# An antibody Fv against a HEAT repeat protein

The target is a HEAT repeat domain-containing protein from Ignavibacteria.

Target sequence: MTKLILVLISLITFSTFAGNNKGDKVNDYAVASLIMGINSNNFGLRTSAAYMLGELKCEKGVIPLMRMLKSENREDARIVAALALFKIGNAKGIFAIKQAIKFDQSERVRRLCTNFYHAYSEKSTVIELLAHR

Starting Fv, numbered sequentially along each chain: VH: DVQLKQSGSSLVQPSQSLSVTCTVSGFSLTSNAVHWVRQSPGKGLEWLGVIWSGGSTDYNAAFISRLSITKDNSKSQVFFKMNSLQARDTAIYYCARQTSGGDSRYLLAYWGQGTSVTVSS VL: DIQVTQTPSSLSASLGGKVTITCKTSQDLFNSVAWYQHKPGKGPRLLIHYASRLQPGIPSRFSGSGSGRDYSFSISNLEPEDIATYYCLQLFDEFTFGGGTKLEIK

Predicted complex (target, then binder):
Amino acid sequence: MTKLILVLISLITFSTFAGNNKGDKVNDYAVASLIMGINSNNFGLRTSAAYMLGELKCEKGVIPLMRMLKSENREDARIVAALALFKIGNAKGIFAIKQAIKFDQSERVRRLCTNFYHAYSEKSTVIELLAHR
Amino acid sequence: DVQLKQSGSSLVQPSQSLSVTCTVSGFSLTSNAVHWVRQSPGKGLEWLGVIWSGGSTDYNAAFISRLSITKDNSKSQVFFKMNSLQARDTAIYYCARQTSGGDSRYLLAYWGQGTSVTVSS
Amino acid sequence: DIQVTQTPSSLSASLGGKVTITCKTSQDLFNSVAWYQHKPGKGPRLLIHYASRLQPGIPSRFSGSGSGRDYSFSISNLEPEDIATYYCLQLFDEFTFGGGTKLEIK
């Protein structure tokens, strides 16, 4: 757990530093490591990787995160995936959140996904209103 | 090994109530949602409502005023009640299990045998 | 609300033949479509999920395809037991069934 957290923190710090240096191959390597992490057999690694993909707004994480939202047995893992998809804001991810509102077996997941979707929709509405001016 | 067994057919007079019991085996009601769907003669399948694993319910808006879905987790039974039946409510009523994991999590893959309900005039 | 338009409403075809049923929707479903077979006296039988994924135990002569707002379901090498009503189902934000397609075999 502690070693895993330190590795993820190092990857995020390294990715942020490399992004400031114009988003080169280093960013792609860090993203590839997070995608490997989300597919791990280790629960803590999967959820930490999912969280970081959301923080980085990583479009390449959308499909793995959608899979995680639909497949994880634990509701807390599905919530982490939904939060990450919300932060990324990709159309496929947002529709996956909307689907979870209606079909997730957990009331808590459905409620949190409702909050994520409403927050996303409200932000999009404000942007449209400002642009329409 | 997943099974949903429904109570038998009913003949119901107009304005009376329908009650159907769905007894499940091979899965737990504490971790699986159960849905109700009907098929009317000459019409399609129509979703009616769901009882979630935690006991909360959602109903089709067209039926919400006269539907009640409850359950007894210890008896593995789900109870469907619909009030104020009319001739248009003549249908086969089904309970169905929503899949709880994997890429099929949202699907209705396991269905009861159906309960034929006739509302006489 | 997502509109689901299933066509045709009925079909008549010969044994050994092929039929195709379509579902059109009012918005992109991102392949969140399933296909069911329904016979009198039995519960609906799930054939295909996620637009094209065949359920375990379902013969390969059943197939699904499509994306976006247009989805198709086909049965090849028609057999007598295929006499049934077939439904598409959208499971994106609600359970909405298509109107159904009644298949008869000559």

All structures and effects described here are computed predictions of the binding interface, not measurements.

## The CDR3 loops and target Phe103

The first mutant changes heavy serine 100 to leucine and heavy tyrosine 106 to proline. Ser100 only grazes target Gln105, whereas Tyr106 lies against target Lys70, Gln99 and Phe103. The model estimates that the pair greatly diminishes binding, and it finds no reliable pose. Proline removes a broad aromatic surface and constrains the backbone, a plausible cause, although Leu100 may share the blame. The starting design remains the template, the best design so far, on which each mutant is built.

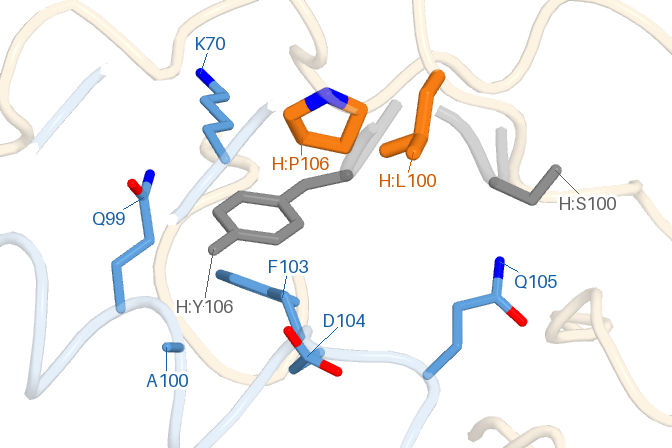
Heavy tyrosine 106 to proline and serine 100 to leucine, laid onto the template's pose near target Lys70, Gln99, Phe103 and Gln105, with old side chains gray, new ones orange and target residues blue. Dashes in these pictures mark polar contacts in a single prediction; only those that persist from model to model count as bonds in the text.

The next replacements are heavy aspartate 103 to glutamine and light leucine 91 to proline. Asp103 makes a backbone hydrogen bond with target Lys70; Leu91 makes one with target Gln99 and rests on target Phe103. Predicted affinity rises, and this mutant becomes the template.

Gln103 merely brushes target Lys70 and Ser71. Pro91 keeps the bond to Gln99, against which light Phe92 now packs, but loses the packing on Phe103. Hydrogen bonds from heavy Ala33 to target Gln105 and from light Ser32 to Gln99 also disappear. These contacts do not explain the gain, though proline may hold the light loop in a useful shape.

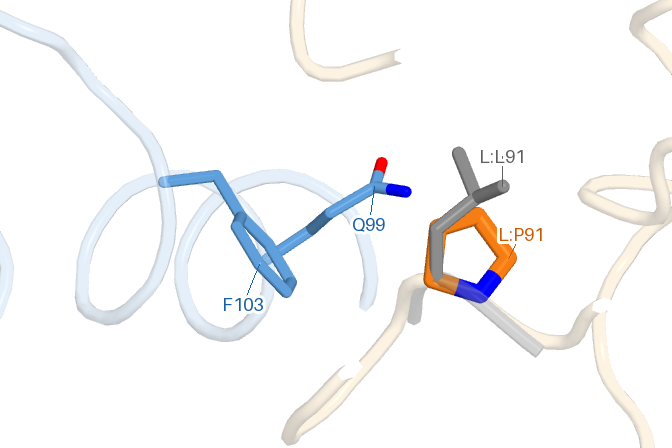
Light leucine 91 to proline, beside target Gln99 and Phe103.

Heavy glutamine 103 to aspartate, a reversion, is then paired with light aspartate 93 to tryptophan. Gln103 skims target Lys70 and Ser71, and Asp93 skims target Lys102 and Phe103. Compared with the template, this binder shows a large predicted loss of affinity. The pose shifts: Asp103 has no lasting contact, while Trp93 packs on target Leu83 and Phe116 and forms a backbone hydrogen bond with target Arg111. The bulky indole may favour another hydrophobic patch at the expense of the original fit.

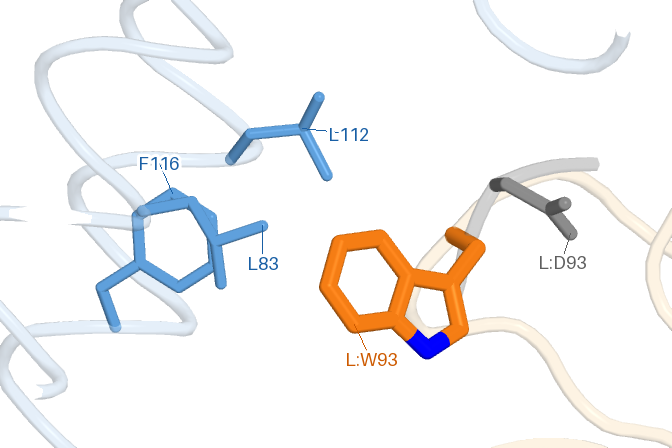
Light aspartate 93 to tryptophan, with the template laid onto the new pose near target Leu83, Leu112 and Phe116.

In the same light loop, proline 91 to glycine is combined with glutamate 94 to proline. Pro91 holds the backbone bond to target Gln99, and Glu94 only just reaches target Phe103. The modelled grip loosens sharply, leaving no dependable pose. Freeing one backbone position while locking another probably reshapes the loop.

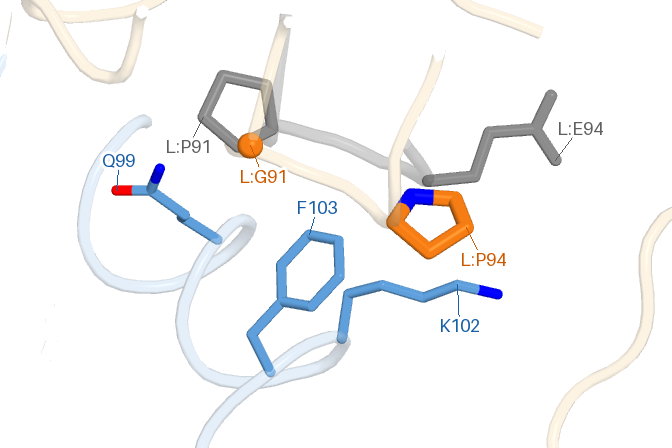
Light proline 91 to glycine and glutamate 94 to proline, laid onto the template's pose near target Gln99, Lys102 and Phe103.

## The flanks, from target Lys70 to Gln105

Another mutant takes heavy glutamine 98 to tryptophan and light phenylalanine 30 to glutamine. Gln98 hydrogen-bonds to the backbone of target Phe103, while Phe30 lies on target Lys92 and Phe95. Interaction with the target is predicted to be strongly disfavoured, and the complex cannot be placed with confidence. Either replacement could be responsible: one puts a large ring where a slim amide fits, and the other removes an aromatic contact.

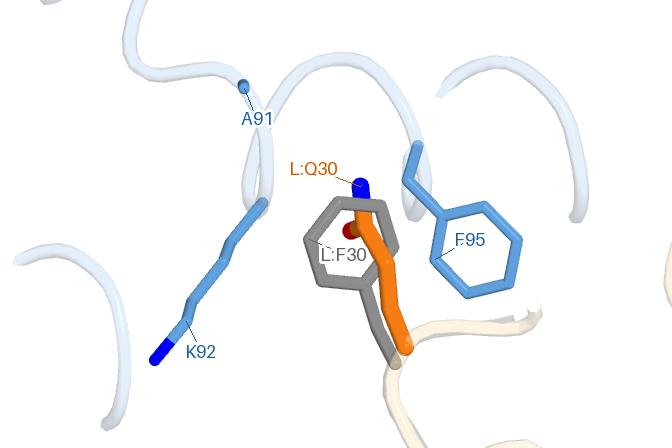
Light phenylalanine 30 to glutamine, near target Ala91, Lys92 and Phe95.

Next come heavy glycine 102 to threonine and heavy arginine 105 to leucine. Gly102 sits at the fringe of target Lys70 and Ser71. Arg105 hydrogen-bonds to the backbone of target Lys70 and Glu72 and packs on Lys70 and target Arg78, despite the latter's like charge. Given these replacements, the binder is expected to bind far worse, and no convincing pose emerges. Leucine cannot supply the guanidinium's hydrogen bonds, and threonine may also restrict the loop.

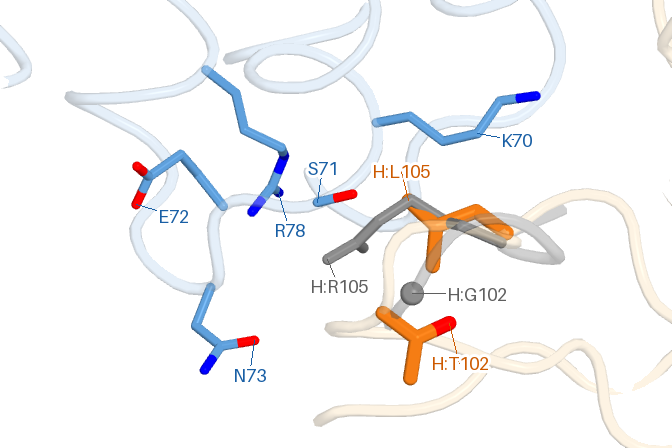
Heavy arginine 105 to leucine and glycine 102 to threonine, laid onto the template's pose near target Lys70, Ser71, Glu72 and Arg78.

Heavy alanine 33 to serine is tested with light proline 91 to glycine. Ala33 has no consistent target contact in this template, and Pro91 bonds to target Gln99. The model estimates much weaker binding and settles on no clear pose. Both mutants carrying Gly91 behave this way, which suggests that flexibility here is costly, although neither isolates it.

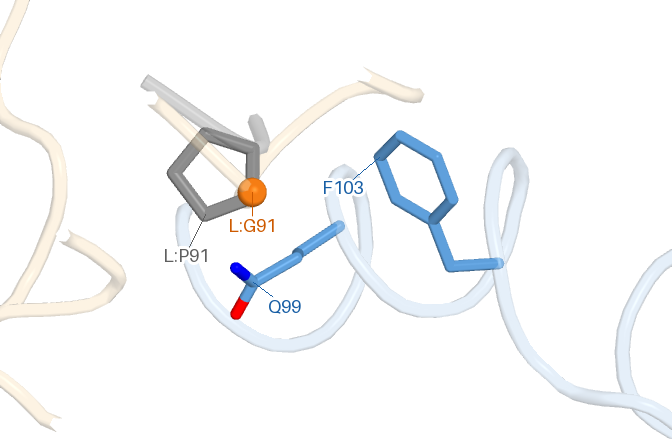
Light proline 91 to glycine, laid onto the template's pose beside target Gln99 and Phe103.

A further mutant joins heavy glycine 102 to leucine with light glutamate 94 to threonine. Gly102 lightly touches target Lys70 and Ser71, as Glu94 does target Phe103. Computed affinity falls steeply, and the binding position becomes uncertain. Such faint contacts cannot account for the loss; the heavy loop may need glycine's small size or backbone freedom.

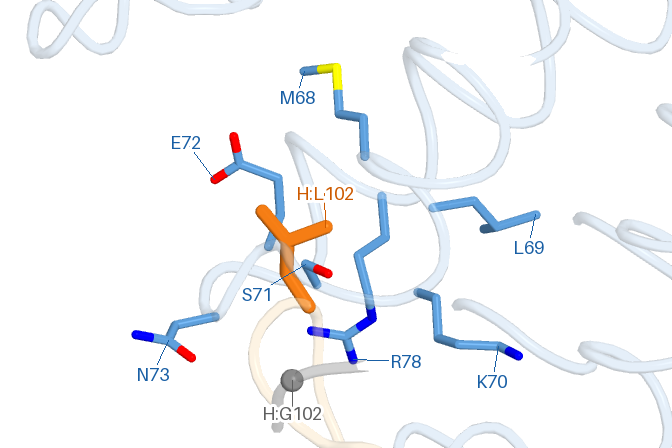
Heavy glycine 102 to leucine, laid onto the template's pose near target Lys70, Ser71, Glu72 and Asn73.

## Around target Gln99, Phe103 and Gln105

Light phenylalanine 95 to tyrosine is a single replacement of a ring that packs on target Phe103. Against the template, the binder shows a predicted gain in affinity, so Tyr95 is carried forward. The ring still packs on Phe103, and no new hydrogen bond to the target appears. The added hydroxyl may suit a partly exposed position, but the contacts leave the reason open.

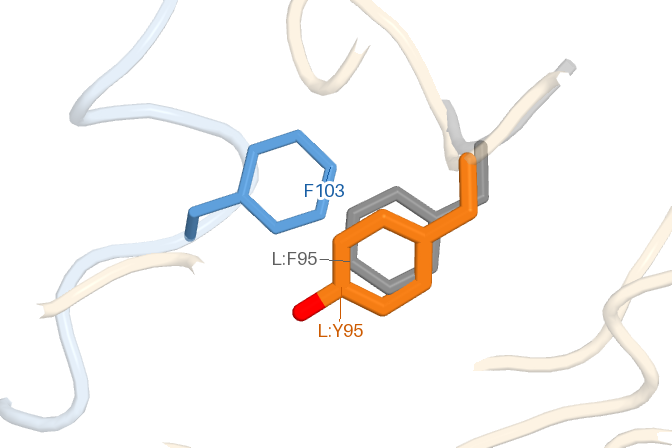
Light phenylalanine 95 to tyrosine, against target Phe103.

Heavy alanine 33 to proline also comes alone, at a residue that now grazes target Gln105. The predicted grip neither tightens nor loosens appreciably, and the template keeps alanine. Pro33 packs on Gln105, and heavy Arg105 gains a hydrogen bond to that same target residue. Added contacts evidently need not bring a net benefit.

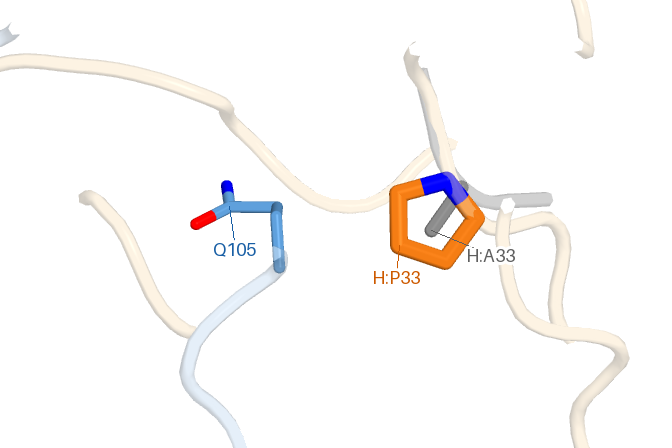
Heavy alanine 33 to proline, beside target Gln105.

Light leucine 29 to phenylalanine accompanies light proline 91 to lysine. Leu29 packs on target Phe95, and Pro91 has its backbone bond to target Gln99. In the prediction, interaction is heavily disfavoured. Phe29 still meets Phe95, and Lys91 keeps the bond while packing on target Phe103. However, Lys91 brings a positive charge close to target Lys70, and light Phe92 loses its packing on Gln99. Repulsion and the loss of proline's rigidity are plausible causes, though the larger Phe29 may contribute.

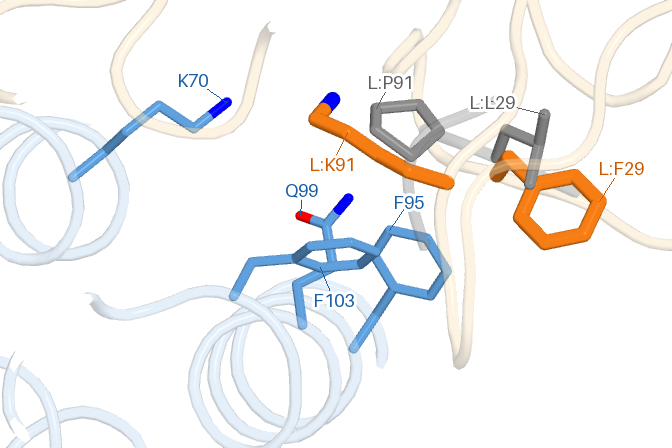
Light proline 91 to lysine and leucine 29 to phenylalanine, among target Lys70, Phe95, Gln99 and Phe103.

## The CDR3 loops between target Lys70 and Gln105

Heavy tyrosine 106 to isoleucine is paired with light glutamine 27 to leucine. Tyr106 spans target Lys70, Gln99 and Phe103, while Gln27 hardly reaches target Phe95. With these replacements, the binder is expected to bind much worse, and it has no trustworthy pose. Tyr106's central position makes its loss the likelier cause, since a short, branched side chain is a poor substitute for a flat phenol ring.

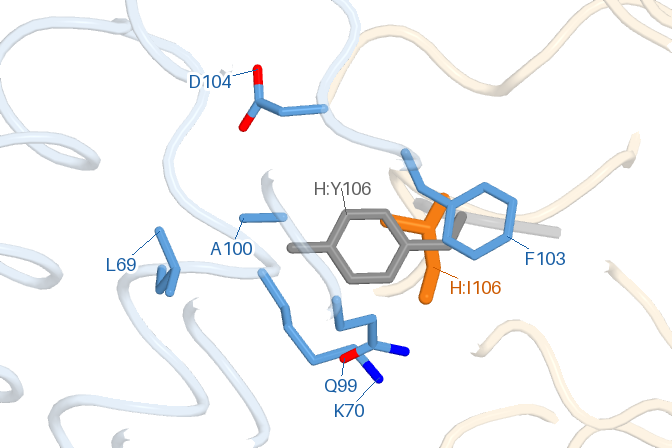
Heavy tyrosine 106 to isoleucine, near target Lys70, Gln99, Ala100 and Phe103.

Heavy glycine 102 to threonine returns, now with light proline 91 to isoleucine. Gly102 brushes target Lys70 and Ser71, and Pro91 bonds to target Gln99. The model estimates that the pair diminishes binding.

Ile91 retains the bond and packs on target Phe103, and the hydrogen bonds of heavy Ala33 and light Ser32 reappear. On the other side, Thr102 only skims Ser71, heavy Gln103 loses the packing on target Arg67 and the hydrogen bond to Ser71 that it makes in the current template, and heavy Arg105 loses its bond to the backbone of target Glu72. The weakened hold of the heavy loop seems to outweigh the gains.

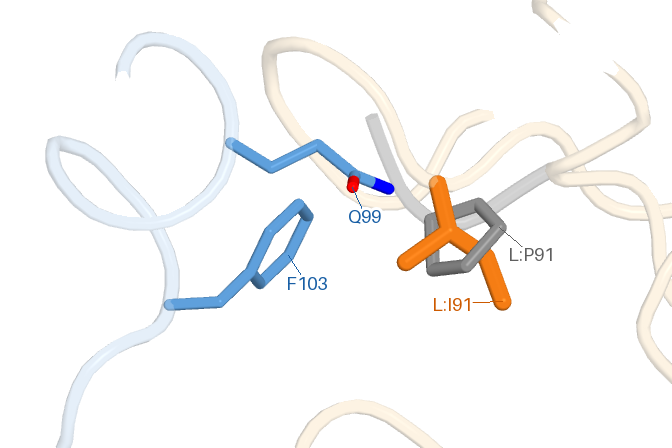
Light proline 91 to isoleucine, beside target Gln99 and Phe103.

Heavy alanine 33 to proline is then combined with heavy threonine 99 to serine. Ala33 grazes target Gln105, to which Thr99 makes a backbone hydrogen bond. Predicted affinity rises relative to the template, and both replacements are retained.

Ser99 preserves the bond, Pro33 packs on Gln105, and heavy Arg105 again hydrogen-bonds to it. Light Pro91 now packs on target Phe103. Heavy Trp52 loses its packing on Gln105 and light Leu29 its packing on target Phe95, while light Arg53 no longer sits near the like charge of target Arg67. Because Pro33 alone makes little difference, the gain appears to need Ser99, at least in this pairing. Removing threonine's methyl group may let the loops settle better.

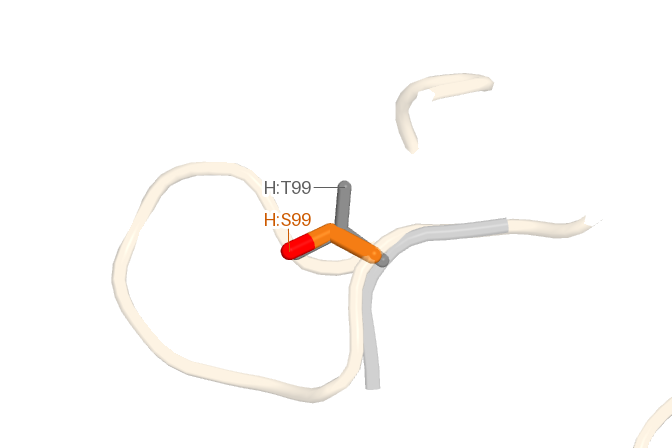
Heavy threonine 99 to serine, with no target residue close enough to be drawn.

Heavy tyrosine 106 to phenylalanine removes only the hydroxyl from a ring that packs on target Lys70, Gln99, Ala100 and Phe103. Compared with the template, the binder shows a large computed loss of affinity, and tyrosine stays. Phe106 keeps all that packing and also reaches target Asp104, but heavy Arg105 loses its hydrogen bond to target Gln105. The hydroxyl may help organise this polar neighbourhood, although the contacts hardly explain so large an effect.

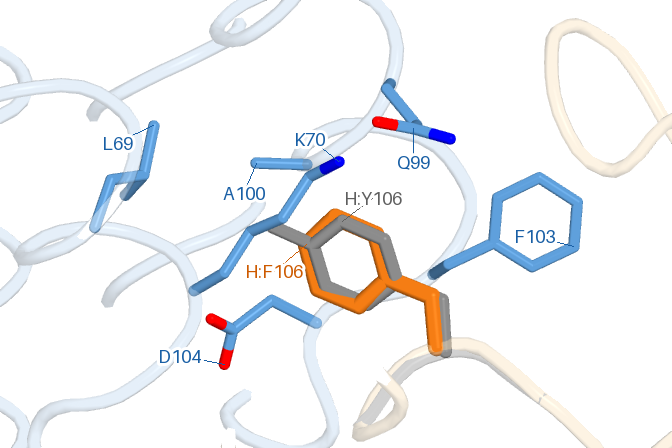
Heavy tyrosine 106 to phenylalanine, among target Lys70, Gln99, Ala100, Phe103 and Asp104.

## The assembled interface

The best design carries heavy Pro33, Ser99 and Gln103 with light Pro91 and Tyr95. Its interface is modelled with confidence, and it is predicted to bind far better than the starting Fv.

Final sequence: VH: DVQLKQSGSSLVQPSQSLSVTCTVSGFSLTSNPVHWVRQSPGKGLEWLGVIWSGGSTDYNAAFISRLSITKDNSKSQVFFKMNSLQARDTAIYYCARQSSGGQSRYLLAYWGQGTSVTVSS VL: DIQVTQTPSSLSASLGGKVTITCKTSQDLFNSVAWYQHKPGKGPRLLIHYASRLQPGIPSRFSGSGSGRDYSFSISNLEPEDIATYYCLQPFDEYTFGGGTKLEIK

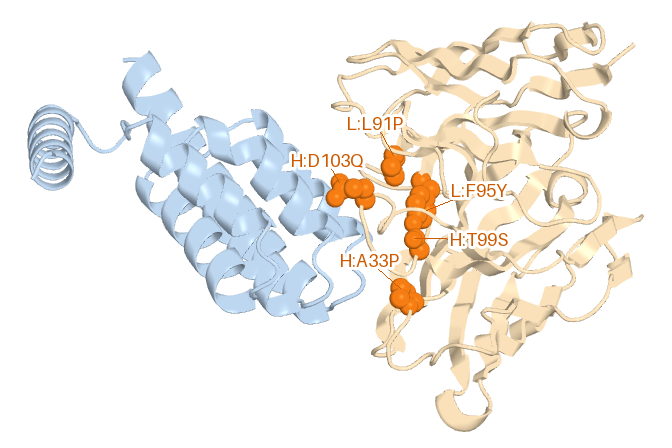
The whole final complex, with the target pale blue, the binder pale orange and side chains that differ from the start shown as orange spheres.

The predictions favour a binder that surrounds target Phe103 with rings: heavy Tyr106, light Tyr95 and light Pro91. Tyrosine is preferred to phenylalanine at both aromatic positions. Light Phe30 and Phe92 extend the packing over target Phe95 and the neighbouring Lys92 and Lys98.

The polar part of the site appears to want well-placed hydrogen bonds. Heavy Gln98 engages the backbone of target Phe103, light Pro91 engages target Gln99, and the long heavy Arg105 links the backbone of target Lys70 and Glu72 to target Gln105. Compact heavy Pro33 and Ser99 also meet Gln105, while neutral heavy Gln103 rests on target Arg67.

The predictions most clearly discourage replacing heavy Tyr106. On the weaker evidence of paired replacements, they also disfavour a side chain at heavy 102, glycine or a positive charge at light 91, tryptophan at light 93 or heavy 98, and giving up heavy Arg105 or light Phe30. Here, conservative changes that preserve loop shape and polar anchors fare better than added bulk.